A glutamate at the very end of the target chain was the most distinctive residue of the site, a negative charge within reach of all three binding loops of the starting nanobody. It belonged to a bacterial DAHP synthase ferredoxin-like domain-containing protein. Every structure and binding outcome described here was computed, and none was measured.

Target sequence: MLIIMKKSADESAQVHIKEYLINRNFDIHQSTGANRVIIGVIGDTEKLEPADLEAMPGVLQVIRINKEE

Starting nanobody: QVQLVESGGGLVQAGGSLTLSCVASGRTSSILLMGWFRQAPGKEREFVAAIIRRSGSTNYADSVKGRFTISRDDAKNTVYLQMNSLKPEETAVYYCAAIWRERTGGNFLMDMYWGQGTQVTVSS

Numbering runs sequentially along each chain, without an antibody scheme. The target's strands presented a hydrophobic face of L2, I4, I38, L60 and I63, covered by the nanobody's L33 in CDR1, F37 in the framework, and I99, M110 and M112 in CDR3. CDR3 also followed the target loop from S31 to R36, while CDR2 met the tail ending in E68 and E69. A script chose the mutations, making each mutant from the best design so far.

The mutant L32H/A50I/S55P changed a CDR1 leucine that lay against target I65 and E69, a CDR2 alanine that grazed target I63, and a CDR2 serine hydrogen-bonded to target N66. Predicted binding was far weaker. No reliable pose emerged, so contacts could not show which mutation was responsible.

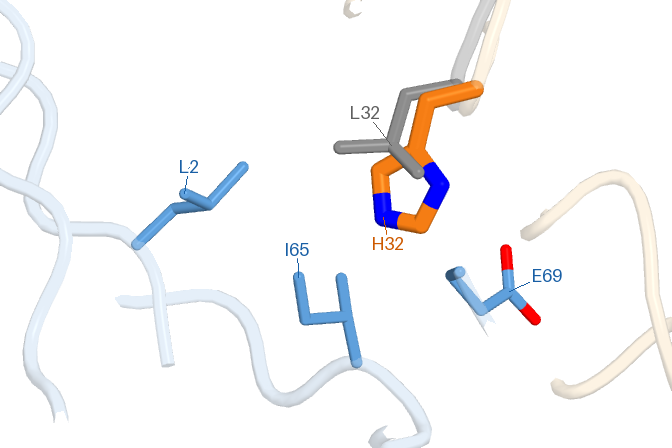
L32H is laid onto the earlier pose, with the old side chain gray, the new one orange, and target L2, I65 and E69 blue. Here and below, any dashes link polar atoms that lie close in one sampled model; only those that persist from model to model count as bonds in the text.

R54P/R101F/L109F replaced arginines in CDR2 and CDR3 that bonded to the target backbone at E68 and E69, respectively, and a CDR3 leucine that brushed target S31. It ranked lower. P54 rested on target K67 and F109 on target T32, but F101 found no steady partner. The new packing probably did not repay the hydrogen bonds and positive charge lost beside the acidic tail.

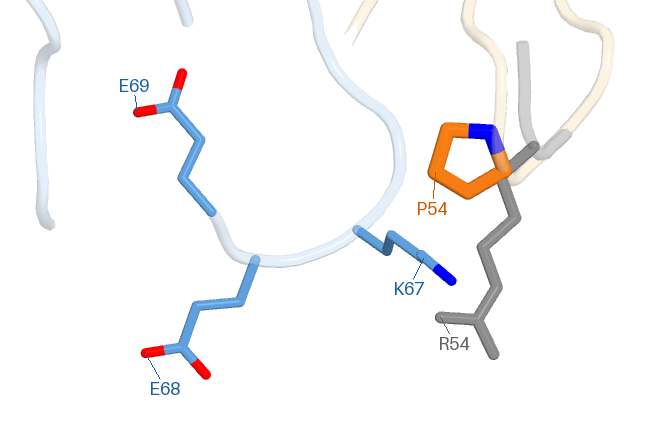
R54P is shown with target K67, E68 and E69.

S57R lengthened a CDR2 side chain that had only just reached target N66. The mutant was predicted to bind more tightly and became the best design so far. R57 formed a salt bridge with target E69 and a hydrogen bond to the backbone of target R64. Its reach and charge apparently outweighed the loss of the bond between nanobody S55 and target N66.

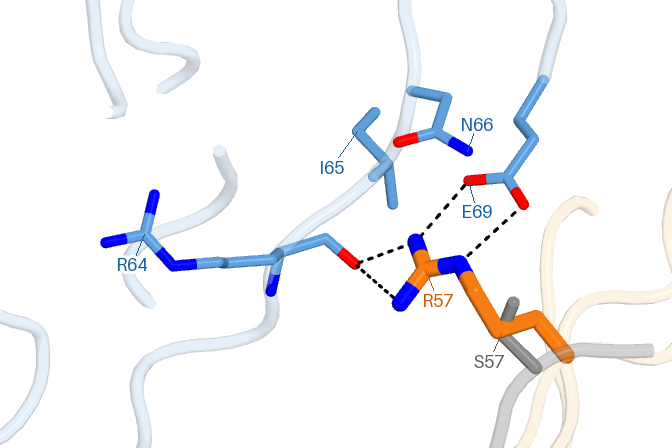
S57R is shown with target R64, I65, N66 and E69.

In L33I/S55R/D111R, the original leucine covered target I63, the serine now bonded to target E69, and the CDR3 aspartate bonded to the target backbone from A34 to R36. The predicted loss was large. R55 paired with target E68, but I33 and R111 made only glancing contact, and R57 lost its bonds to the tail. An arginine may have been unwelcome near target R36, although no mutation was isolated.

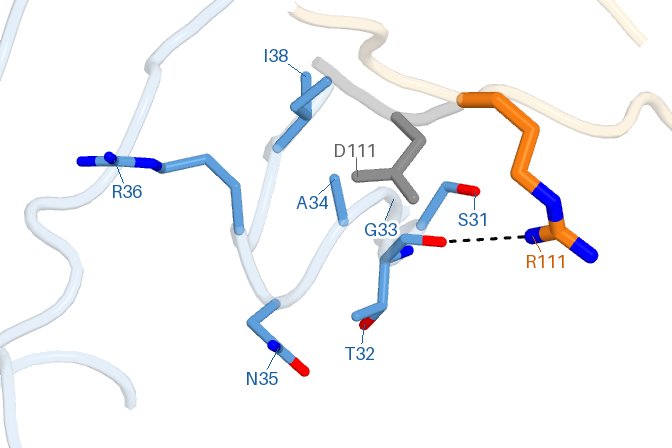
D111R is shown with target S31 through R36 and I38.

F108Y added a hydroxyl to a CDR3 ring that leaned on target H29. Predicted binding was essentially unchanged, and the mutation was not kept. Y108 made a backbone hydrogen bond with that histidine while nanobody D111 lost some contact with target N35, perhaps an even exchange.

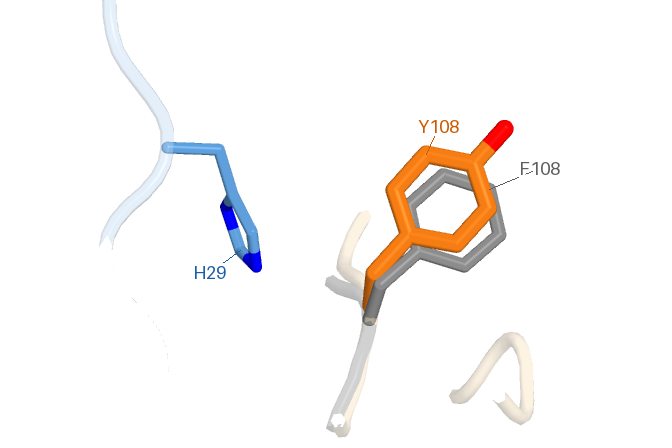
F108Y is shown with target H29.

T58R/F108Y combined that substitution beside target H29 with one at a CDR2 threonine that had no lasting target contact. The modelled interaction got weaker. R58 found no partner either, Y108 merely skimmed target S31, and R57 lost its salt bridge and backbone bond, lying near the like charge of target R64. The added arginine may have acted by disturbing its neighbour.

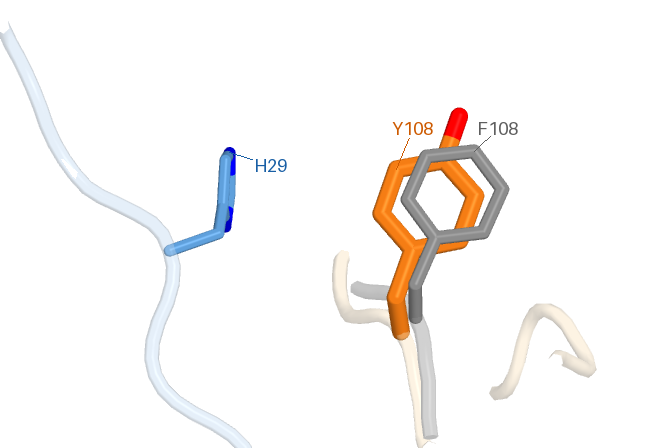
F108Y, within T58R/F108Y, is shown with target H29.

L32Y/I52R/D111S altered a leucine lightly touching target L2, I65 and E69, a CDR2 isoleucine resting on target E69, and the aspartate bonded to the target loop. It ranked far lower. The nanobody could not be placed with confidence, which left the cause unresolved.

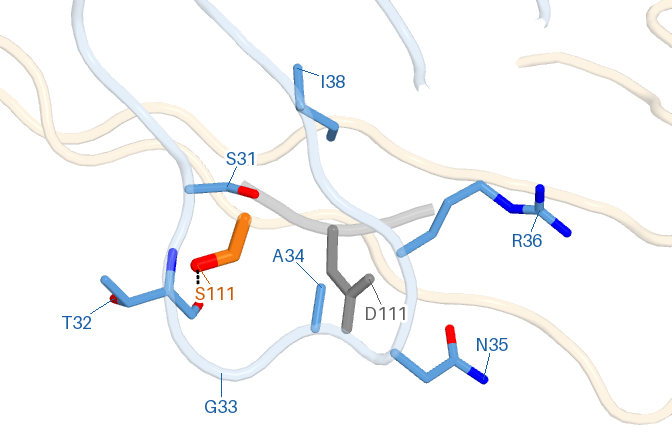
D111S is shown with target S31 through R36 and I38.

R57I/M110N/D111I removed the arginine paired with target E69, a methionine lying across target L2, S31 and I38, and the same aspartate. The mutant was predicted to bind much more weakly. In a shifted pose, I57 met target N66, N110 kept contact with target S31 and I38 but not L2, and I111 hardly reached target G33. Losing a salt bridge and hydrophobic cover together was a plausible cause.

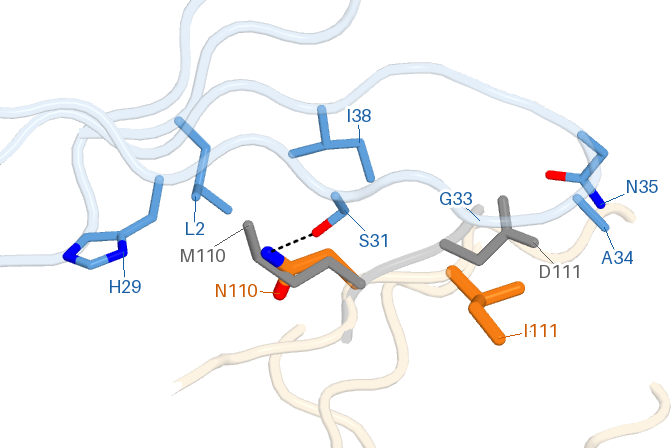
M110N and D111I are shown with target L2, H29, S31, G33, A34, N35 and I38.

L33V/N107D/Y113F shortened the leucine on target I63 and changed CDR3 residues that grazed target H29 and N35. The result was a predicted loss. D107 and F113 remained peripheral, V33 only brushed target L2, I63 and I65, and nanobody I52 and S55 let go of target E69. Valine may have been too short to fill the leucine's place.

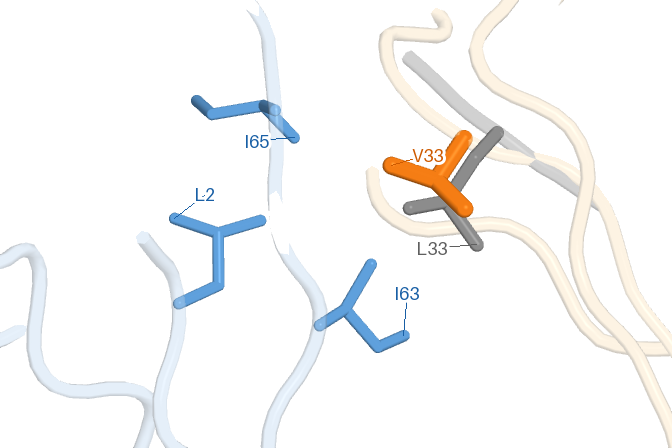
L33V is shown with target L2, I63 and I65.

N59L/D111F put hydrophobic side chains in place of a CDR2 asparagine at the edge of target I63 and R64 and the aspartate bonded to the target loop. Predicted binding was stronger, and both mutations were carried forward. L59 settled on target I63 and F111 on target G33 and A34, while nanobody E44 bonded to target S8 and W114 met target R36. The aspartate's hydrogen bonds thus appeared replaceable, perhaps because small loop residues left room for a flat ring, though neither mutation was tested alone.

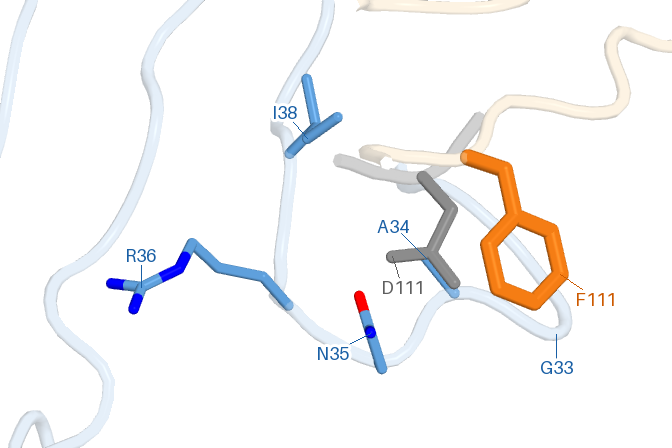
D111F is shown with target G33, A34, N35, R36 and I38.

L32F enlarged the CDR1 leucine lying on target I65. This mutant ranked lower. F32 reached target L2 as well as I65, but nanobody R54 lost its bond to target E68, and F108 left target H29. In this setting, accommodating the ring seemed to cost contacts elsewhere.

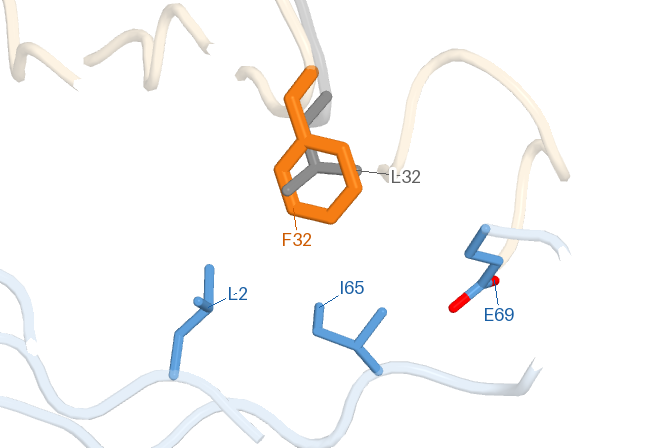
L32F is shown with target L2, I65 and E69.

R57N/M110W exchanged the arginine holding target R64 and E69 and the methionine resting on target I38. The modelled interaction got much weaker. W110 spread over target L2, I38 and G40, with a backbone bond to target S31, but N57 had no stable contact. The missing salt bridge probably contributed, and the tryptophan's broader packing did not rescue the pair.

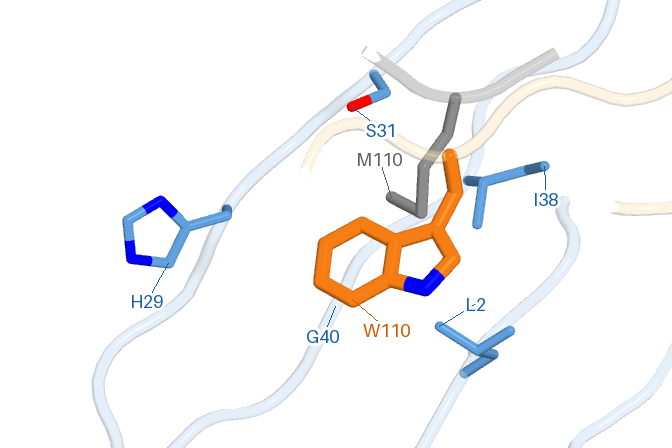
M110W is shown with target L2, H29, S31, I38 and G40.

R101Y/N107K/M112Y lay wholly in CDR3, where the arginine bonded to the backbone of target E69, the asparagine touched target H29, and the methionine sat on target I4 and I38. A large predicted loss followed. With no dependable pose to inspect, crowding by a rigid tyrosine in place of the flexible methionine remained only a conjecture.

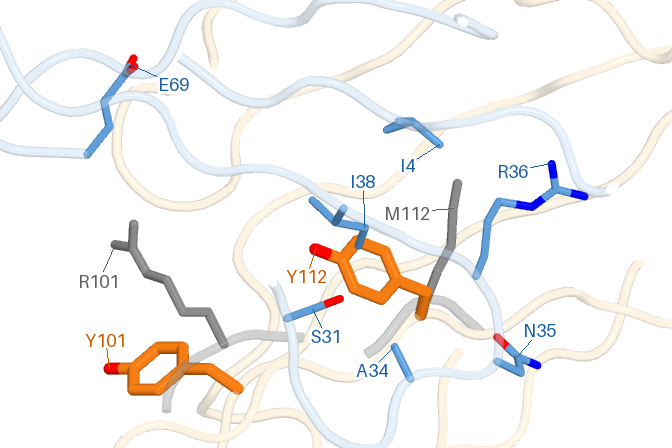
M112Y and R101Y are laid onto the earlier pose, with target I4, S31, A34, N35, R36, I38 and E69.

R57N alone replaced the arginine bonded to target R64 and E69. Predicted binding was weaker. N57 made only slight contact with target N66, much as the original serine had, which supported a need for length and positive charge. The loss was smaller than with R57N/M110W, suggesting that tryptophan had been a burden in that pair.

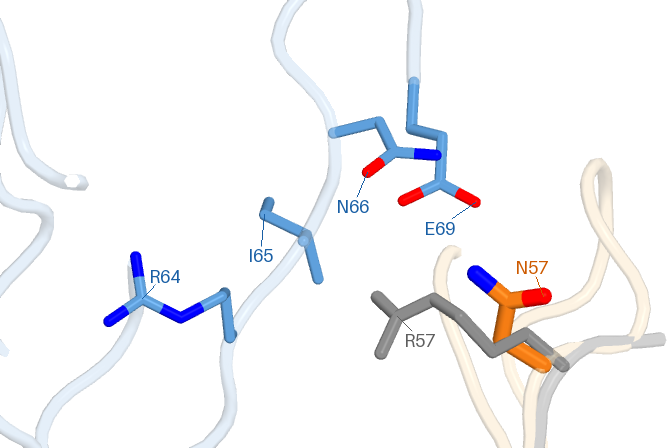
R57N is shown with target R64, I65, N66 and E69.

L32F/I99V/N107D changed the leucine on target I65, a CDR3 isoleucine spanning target L2, I4 and I38, and the asparagine against target H29. The mutant was predicted to bind more weakly. F32 again reached target L2 as R54 lost its backbone bond, D107 stayed on target H29, and V99 retained only target L2. Thinner hydrophobic packing may have mattered, but L32F had produced a predicted loss by itself.

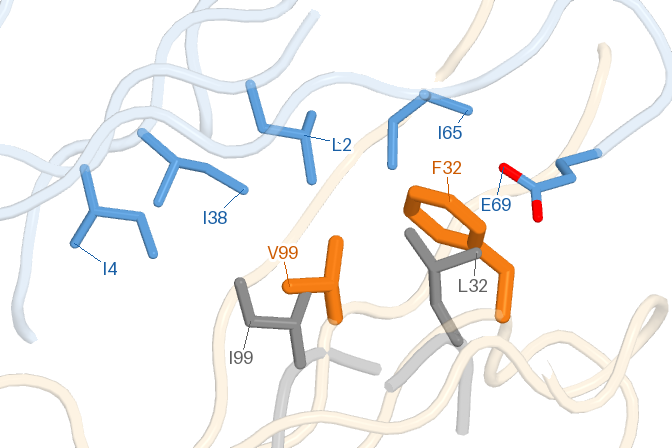
I99V and L32F are shown with target L2, I4, I38, I65 and E69.

S55G removed a CDR2 side chain that touched and hydrogen-bonded to target E69. The ranking hardly moved, and serine was retained. G55 made no steady contact, so the serine's bond was probably worth little at a glutamate already engaged by the nanobody's arginines.

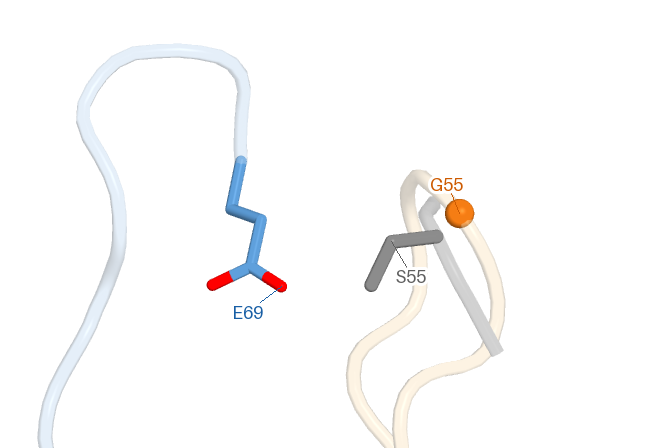
S55G is shown with target E69.

L32F/L109N/M110W replaced the leucine on target I65, a CDR3 leucine that skimmed target T32, and the methionine on target I38. It ranked higher and became the best design so far. F32 lay against target I65 and E69, while N109 hydrogen-bonded to target H29 and touched target S31. W110 covered target L2, I38 and I65 and made a backbone bond with target S31. Both aromatic mutations had previously appeared only in predicted losses, so the gain probably came from N109, from the rings fitting differently together, or from both.

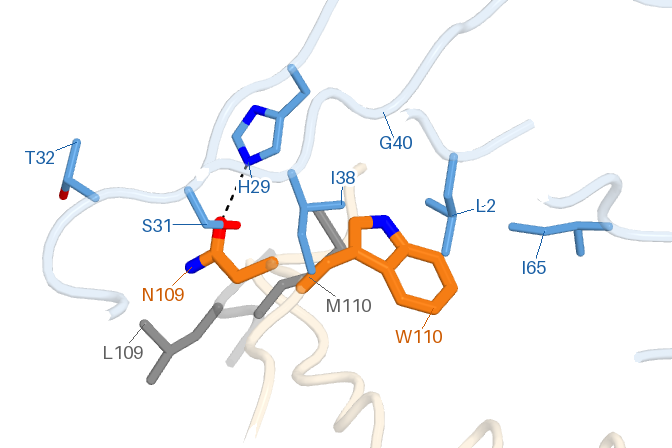
M110W and L109N are shown with target L2, H29, S31, T32, I38, G40 and I65.

F32L/R57N took away the ring on target I65 and E69 and the arginine bonded to target R64 and E69. Predicted binding was far weaker. L32 kept only target I65, N57 had no lasting partner, and W110 moved off target I65 toward H29 and G40. The loss exceeded that of R57N in the earlier design, hinting that F32 helped to position the tryptophan.

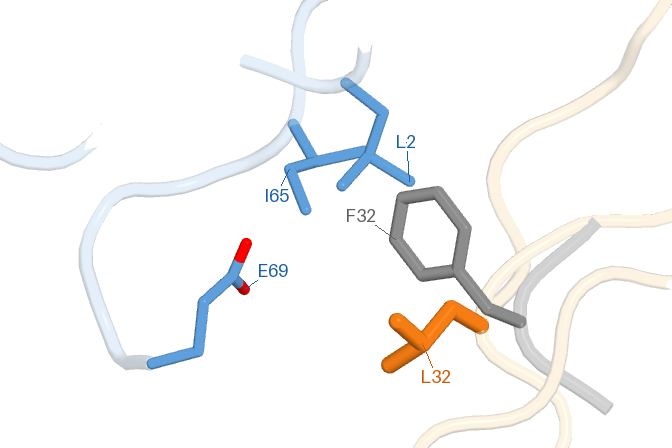
F32L is shown with target L2, I65 and E69.

L33K put a lysine in place of the CDR1 leucine that covered target I63. The mutant ranked far lower. It yielded no trustworthy pose, but a likely reason was the cost of burying a charge against a hydrophobic strand.

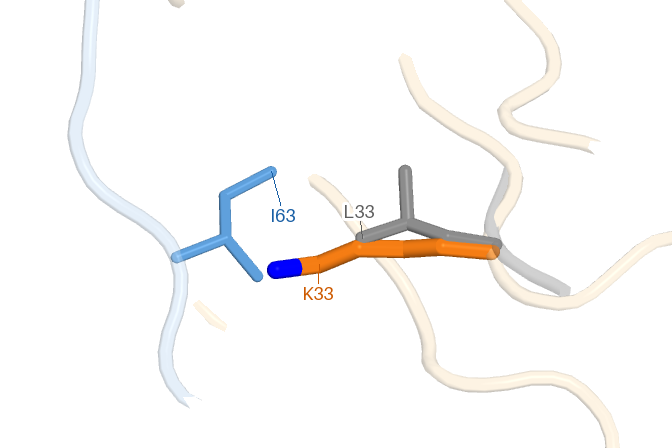
L33K is shown with target I63.

The best design overall carried L32F/S57R/N59L/L109N/M110W/D111F. Its interface was modelled with confidence, and it was predicted to bind far more tightly than the starting nanobody.

Final sequence: QVQLVESGGGLVQAGGSLTLSCVASGRTSSIFLMGWFRQAPGKEREFVAAIIRRSGRTLYADSVKGRFTISRDDAKNTVYLQMNSLKPEETAVYYCAAIWRERTGGNFNWFMYWGQGTQVTVSS

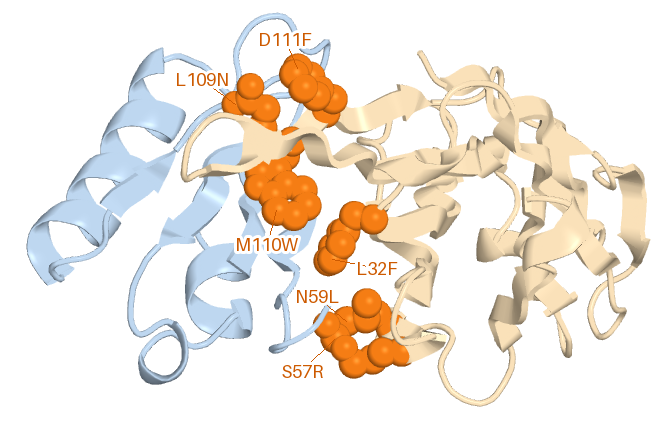
The final complex is shown with the target pale blue, the nanobody pale orange, and side chains that differ from the start as orange spheres.

The predictions favored a binder with positive charge at the target's acidic tail and hydrophobic cover over its strands. The clearest preferences were arginine at nanobody position 57, reaching target E69 and the R64 backbone, and leucine at 33, over target I63. Nanobody R54 and R101 held the tail's backbone, and I99 and M112 covered the patch around target I4, although these were changed only in combination. Other preferences emerged as groups: phenylalanine at 111, against the target loop, with leucine at 59, and aromatic rings at 32 and 110, around target I65, with a hydrogen-bonding asparagine at 109.

Glycine at nanobody position 55 and tyrosine at 108 made little predicted difference on their own. The changes to avoid were lysine at 33, a short neutral side chain at 57, probably an adjacent arginine at 58, and either ring at 32 or 110 without its companion mutations.